Side-chain replacements in a minibinder against a SmpA/OmlA domain protein

The starting design is a 70-residue minibinder that lays its second strand along a strand of the target, a lipoprotein SmpA/OmlA domain-containing protein from candidate-phyla bacteria. All structures and outcomes here come from comparing computed models, and none is measured.

Target: MTMRRHPVLLALAVLAATACALHPGRMFPSPEPGEITVNTTDKGALVRMFGEPYQVGLDSGDQTWRWFYAEYGVRGEASKDLTVRFNPNGTVKSYSFSSNFPDDMKRLR

Starting binder: GLFLVEIDTENGLWRFVLEDARDDGRFPFRLANRLYTIVIEYDGHYRARVFREDGREARWRNRVFPLDDQ

A model of the two together, with the target as the first chain:
Amino acid sequence: MTMRRHPVLLALAVLAATACALHPGRMFPSPEPGEITVNTTDKGALVRMFGEPYQVGLDSGDQTWRWFYAEYGVRGEASKDLTVRFNPNGTVKSYSFSSNFPDDMKRLR
Amino acid sequence: GLFLVEIDTENGLWRFVLEDARDDGRFPFRLANRLYTIVIEYDGHYRARVFREDGREARWRNRVFPLDDQ
Repeated sequence: MTMRRHPVLLALAVLAATACALHPGRMFPSPEPGEITVNTTDKGALVRMFGEPYQVGLDSGDQTWRWFYAEYGVRGEASKDLTVRFNPNGTVKSYSFSSNFPDDMKRLR
Repeated sequence: GLFLVEIDTENGLWRFVLEDARDDGRFPFRLANRLYTIVIEYDGHYRARVFREDGREARWRNRVFPLDDQ
């Protein structure tokens, strides 16, 4: 009976392919400390620095832009997220950048 | 102000840079594609409190370093 051998091989192939191929979001360069200046940096500058936002939204009536990228795989999981909240005039009101990518962990210390 | 935050989660160590021109003390952020709120508190030293979307506090160990006082 050869059918019992095939289900195991198919399951392993699906798991490996799924784990290796999962890269949600869109790659963007990680910000350097001080590169974003609250009340000065505007939307045009952010697009030049990081590209188009991955997601746009609202937070308590303020516009928000978000960049997000993750790598999920057999070697581990890493992600980074840059979220920016804007003043009404289009400058940065606040932002947060989070990451567990090794290069970012070394740079943000 | 501008802060560097280190948080030790079940998924490993994470580093965050946060800045808010208007200090209501609450920052939305995402970690492993999940939305959290971080609050920076001062009581002789800085610490962070992190809340899940349902309001429950994630009691992760953290260190908070102010970066904008040089």

Binder R15, V17, E19 and A21 form backbone hydrogen bonds with target S99, F97, Y95 and K93, respectively. The intervening binder residues F16, L18 and D20 rest on target S98, S96 and S94. Below, residues are the binder's unless marked as the target's, and each mutant is built on and compared with the incumbent, the best design so far.

The first mutant is V17→L + E19→V + A32→N. V17 touches target Y95 and L108, E19 lies against target V38 and Y95, and loop residue A32 grazes target S79. If the binder takes on all three, its engagement will likely be preserved. L17 moves to target P33, V19 keeps the old contacts, and N32 finds no steady partner. Small gains and losses may cancel, and the start remains the incumbent.

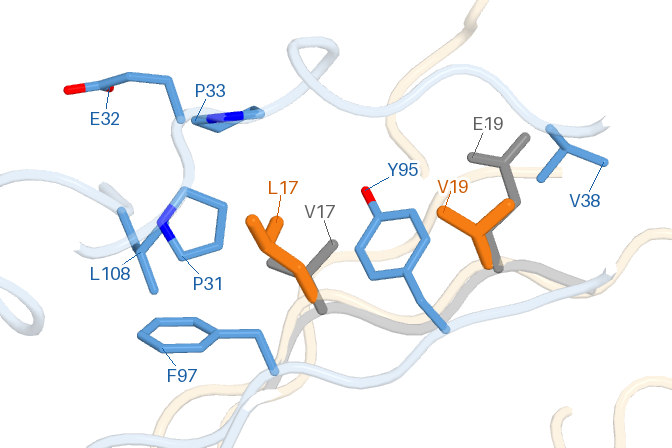
V17→L + E19→V near target P33, V38 and Y95, with old side chains gray, new ones orange and target residues blue. Throughout, dashed lines are the polar contacts of just the one model drawn; the text follows the consensus of the predictions, so the two can differ.

F16→V changes the second-strand residue resting on target S98. Going by the prediction, I'd call it a big winner for binding, and it becomes the incumbent. V16 still covers target S98, while F27 gains target S94 and V17 loses target Y95. Valine is compact and favors strands, so it probably fits over the small serine more easily than a ring does.

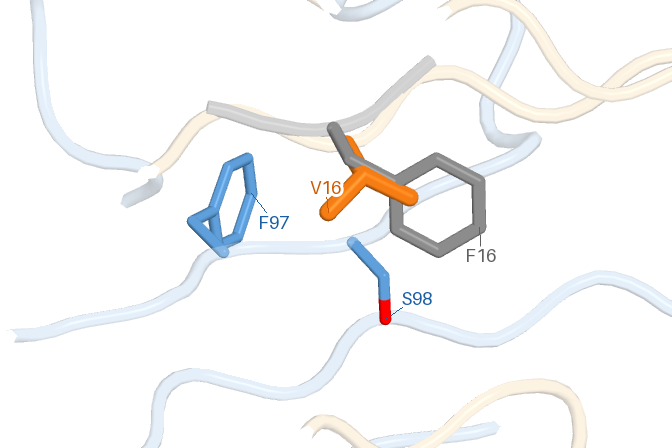
F16→V beside target F97 and S98.

V17→P replaces a residue that touches target L108 and pairs with the backbone of target F97. Upon this replacement, the complex is predicted to form far less readily. No reliable binding arrangement emerges, probably because proline lacks the amide hydrogen used in strand pairing and distorts the strand.

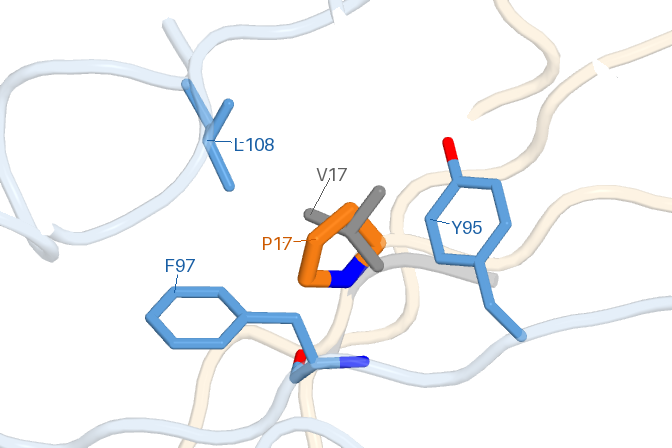
V17→P overlaid on the incumbent's pose, near target Y95, F97 and L108.

A21→G removes a loop methyl group where the incumbent only brushes target K93 and S94. The variant is predicted to bind about as well, and is not kept. G21 makes a backbone hydrogen bond with target K93 and E19 adds a bond to target Y95, but F27 leaves target S94, perhaps an even trade.

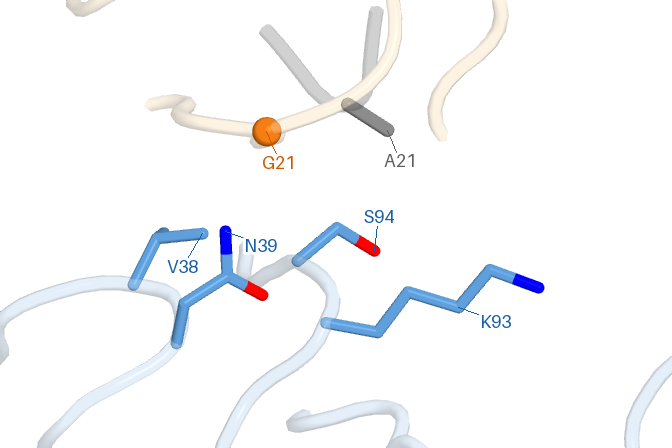
A21→G near target K93 and S94.

In L2→F + V17→G + A21→E, first-strand L2 starts out grazing target G34 and Y95, V17 touches target L108, and A21 brushes target K93 and S94. With these replacements, engagement will likely be severely impaired. F2 reaches target P33 and Y95, E21 makes only glancing contact, and G17 keeps its backbone bond but loses target L108. I suspect glycine loosens the strand, though the three effects cannot be separated.

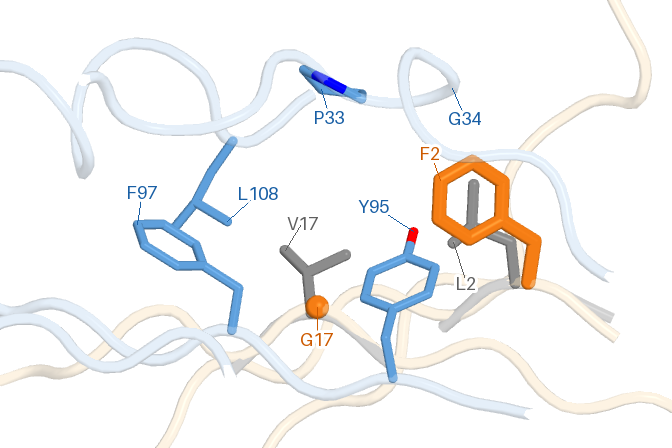
V17→G and L2→F near target P33, Y95, F97 and L108.

E19→F puts a ring where glutamate lies against target V38 and Y95. I'd call it neutral for predicted binding, so E19 stays. F19 has the same partners and the same backbone bond to target Y95, suggesting that strand pairing matters more here than charge.

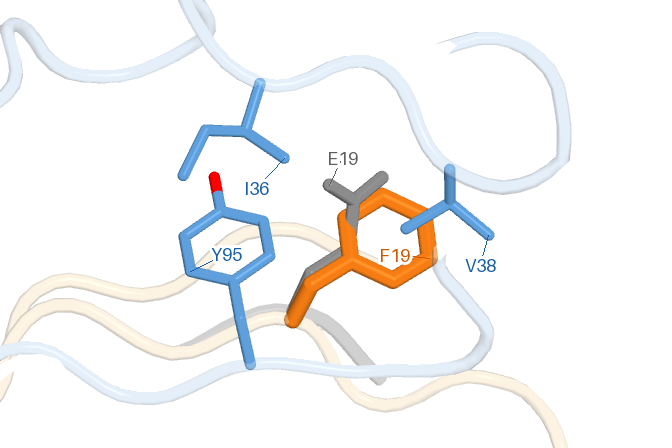
E19→F beside target I36, V38 and Y95.

R30→E reverses a third-strand charge that sits against target R66 and D81. Upon this reversal, the complex is expected to form less readily. E30 gains a salt bridge to target R66 but now has a like charge beside target D81. The patch carries both signs, so relieving one repulsion apparently creates a costlier one.

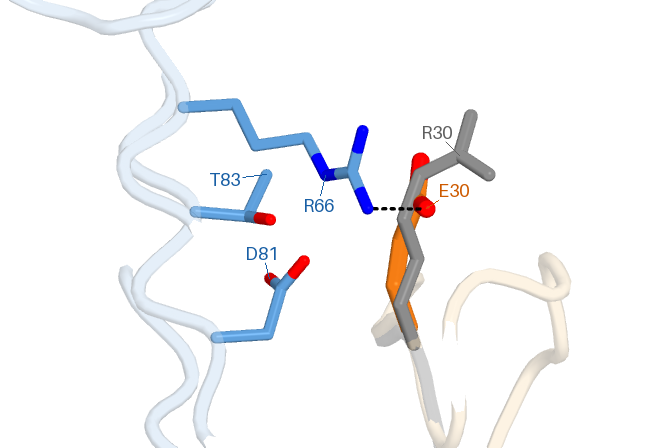
R30→E beside target R66 and D81.

R15→Q + V16→K + A32→I alters an arginine that hydrogen-bonds to the backbone of target M105 and L108, the valine on target S98, and an alanine skimming target S79. The variant is predicted to bind far worse. It has no dependable placement, so I can only suggest that losing the arginine's bonds or crowding lysine into position 16 is responsible.

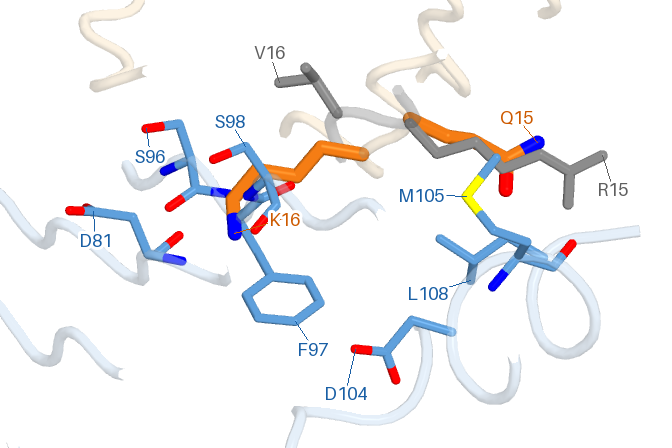
R15→Q and V16→K overlaid on the incumbent's pose, near target S98, M105 and L108.

V16→Y changes only the residue over target S98. If the binder takes on this tyrosine, its engagement will likely be greatly impaired. The model cannot place it with confidence. As with phenylalanine, a large ring seems a poor fit, and the hydroxyl may add to the difficulty.

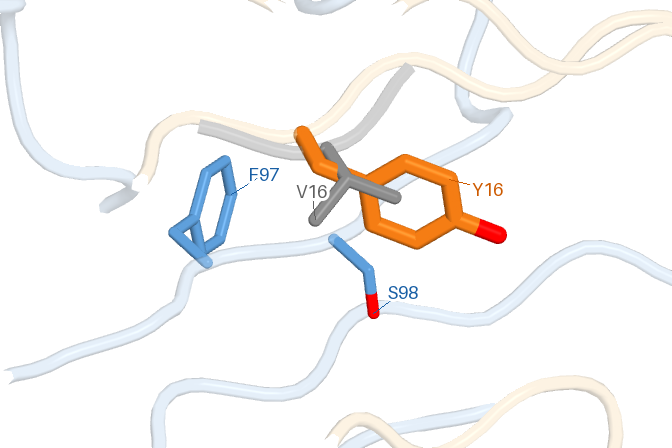
V16→Y beside target F97 and S98.

F29→Q replaces a third-strand ring that scarcely reaches target S96 and S98. I'd call it a heavy loser for predicted binding. Q29 hydrogen-bonds to both serines, yet the binder shifts, F27 leaves target S94, and N33 loses its bond to target R66. A nonpolar residue here may support the binder's sheet in a way that new hydrogen bonds cannot repay.

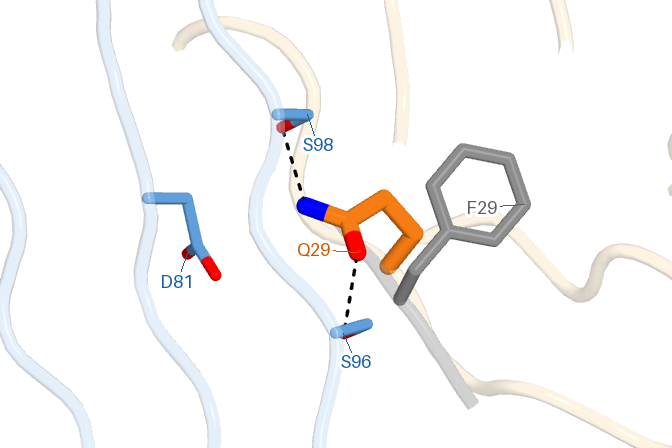
F29→Q near target D81, S96 and S98.

L18→Y enlarges the second-strand residue lying on target S96. Upon this change, the modelled complex forms far less readily. No convincing pose remains, which echoes position 16 and suggests limited room along the target's serine row.

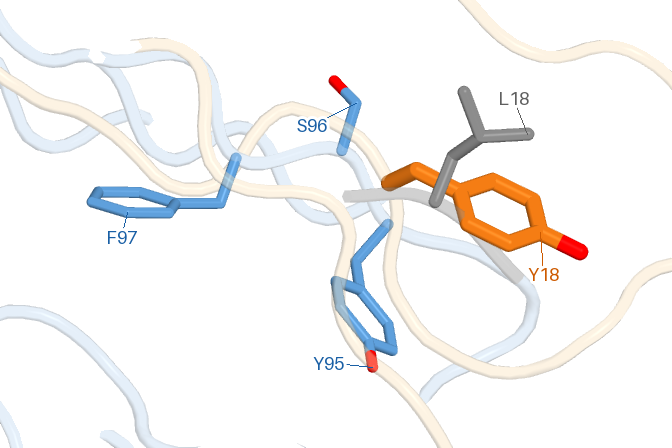
L18→Y overlaid on the incumbent's pose, near target Y95, S96 and F97.

R15→T + V16→N + A21→T changes the arginine bonded to target M105 and L108, the valine over target S98, and the alanine near target K93. This variant is expected to bind much worse. Its position on the target is unresolved. Threonine lacks arginine's reach and asparagine is a polar, poor strand former, so either could contribute.

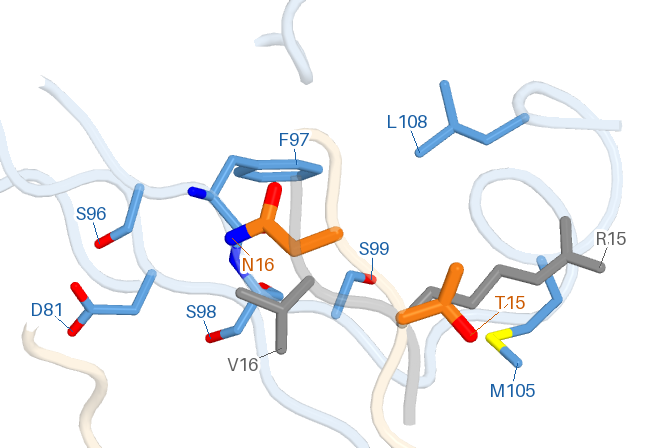
R15→T and V16→N overlaid on the incumbent's pose, near target S98, M105 and L108.

V16→E + F27→I + R30→K involves the valine on target S98 and third-strand residues touching target S94 (F27) and target R66 and D81 (R30). If the binder takes these on, engagement will likely suffer badly. There is no trustworthy pose to inspect. A partly buried charge at position 16 is my guess, but it is not tested alone.

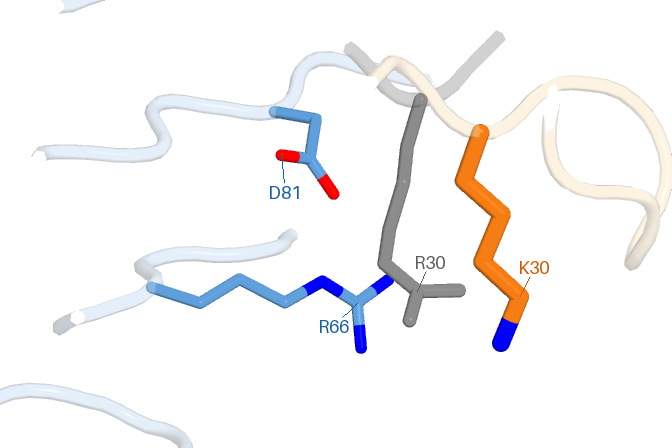
R30→K overlaid on the incumbent's pose, beside target R66 and D81.

V17→Y enlarges the side chain touching target L108. On the computed result I'd call it neutral for binding, and it is not carried forward. Y17 keeps the backbone pairing and settles against target P33 and F97, while F27 loses target S94. This face of the strand seems roomier than the one carrying residues 16 and 18.

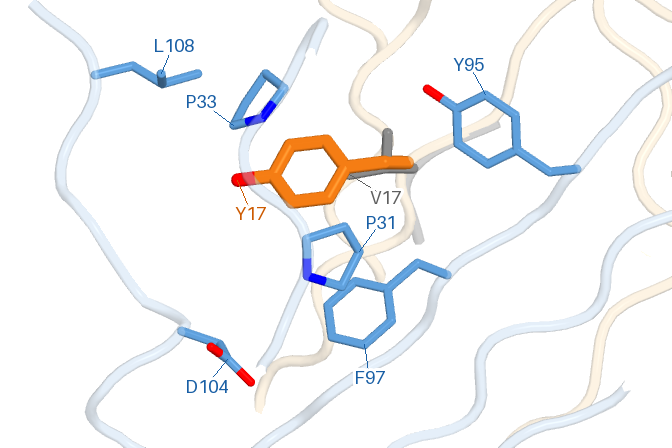
V17→Y among target P33, F97 and L108.

V17→L now comes alone, again replacing the valine against target L108. Upon this replacement, the complex is predicted to form more readily, making this the new incumbent. L17 spans target P33 and Y95 with its backbone pairing intact, although R15 loses its bond to target M105. Reaching both nonpolar surfaces may be what helps, since neither Y17 nor the leucine in the first mutant packs against target Y95.

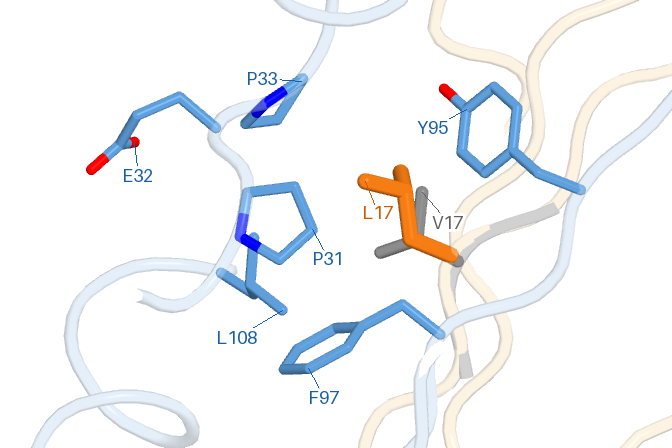
V17→L among target P33, Y95, F97 and L108.

In L2→R + L13→P + F29→V, L2 initially skims target P33, G34 and Y95, second-strand L13 rests on target M105, and F29 grazes target S96 and S98. The variant is predicted to bind better, and all three replacements are kept. Each new residue has much the same contacts as the old, while W14 trades target S79 for target S98. The contacts do not explain the gain, and no single replacement can claim it.

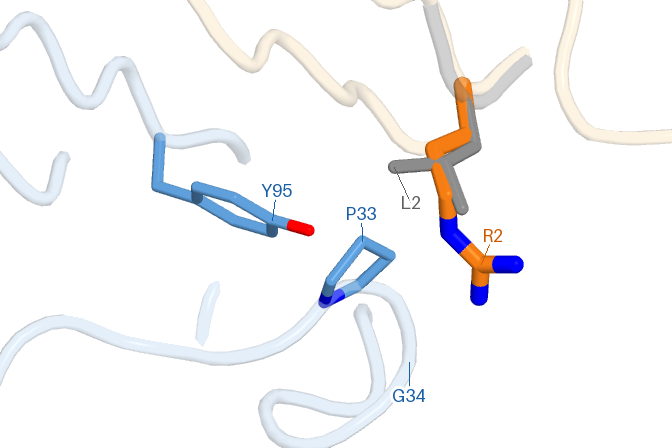
L2→R near target P33, G34 and Y95.

D20→R reverses the charge of the second-strand residue on target S94. If the binder takes it on, engagement will likely be preserved, and the incumbent stands. R20 still lies on that serine, though A21 loses its backbone bond to target K93. An uncharged partner plausibly has little preference for either sign.

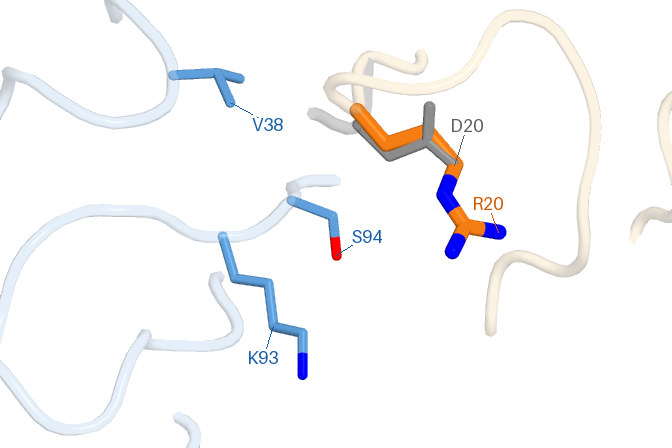
D20→R near target V38, K93 and S94.

The best design overall carries L2→R + L13→P + F16→V + V17→L + F29→V. It has a confidently modelled interface and is predicted to bind far better than the start.

Final binder: GRFLVEIDTENGPWRVLLEDARDDGRFPVRLANRLYTIVIEYDGHYRARVFREDGREARWRNRVFPLDDQ

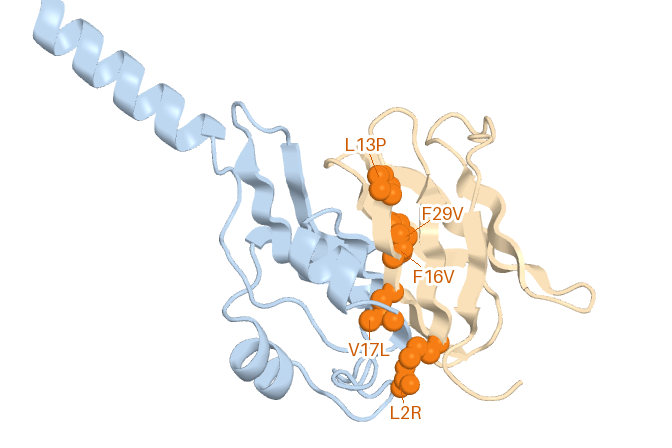
The final complex, with the target pale blue, the binder pale orange and side chains that differ from the start as orange spheres.

The predictions favor a binder strand whose backbone at positions 15, 17, 19 and the following loop position 21 pairs with target S99, F97, Y95 and K93. Over target S98 and S96 they favor aliphatic side chains, valine at 16 and leucine at 18. On the opposite face they favor leucine at 17, reaching target P33 and Y95. Arginine at 30 is preferred to glutamate beside target R66 and D81, and position 29 does best when nonpolar. R15, against target M105 and L108, looks worth keeping, although it is only ever replaced together with V16.

Positions 19, 20 and 21 appear more forgiving. The models argue against aromatic rings at 16 or 18, proline at 17 and glutamine at 29, and, less certainly, against glycine at 17 and polar or charged residues at 16.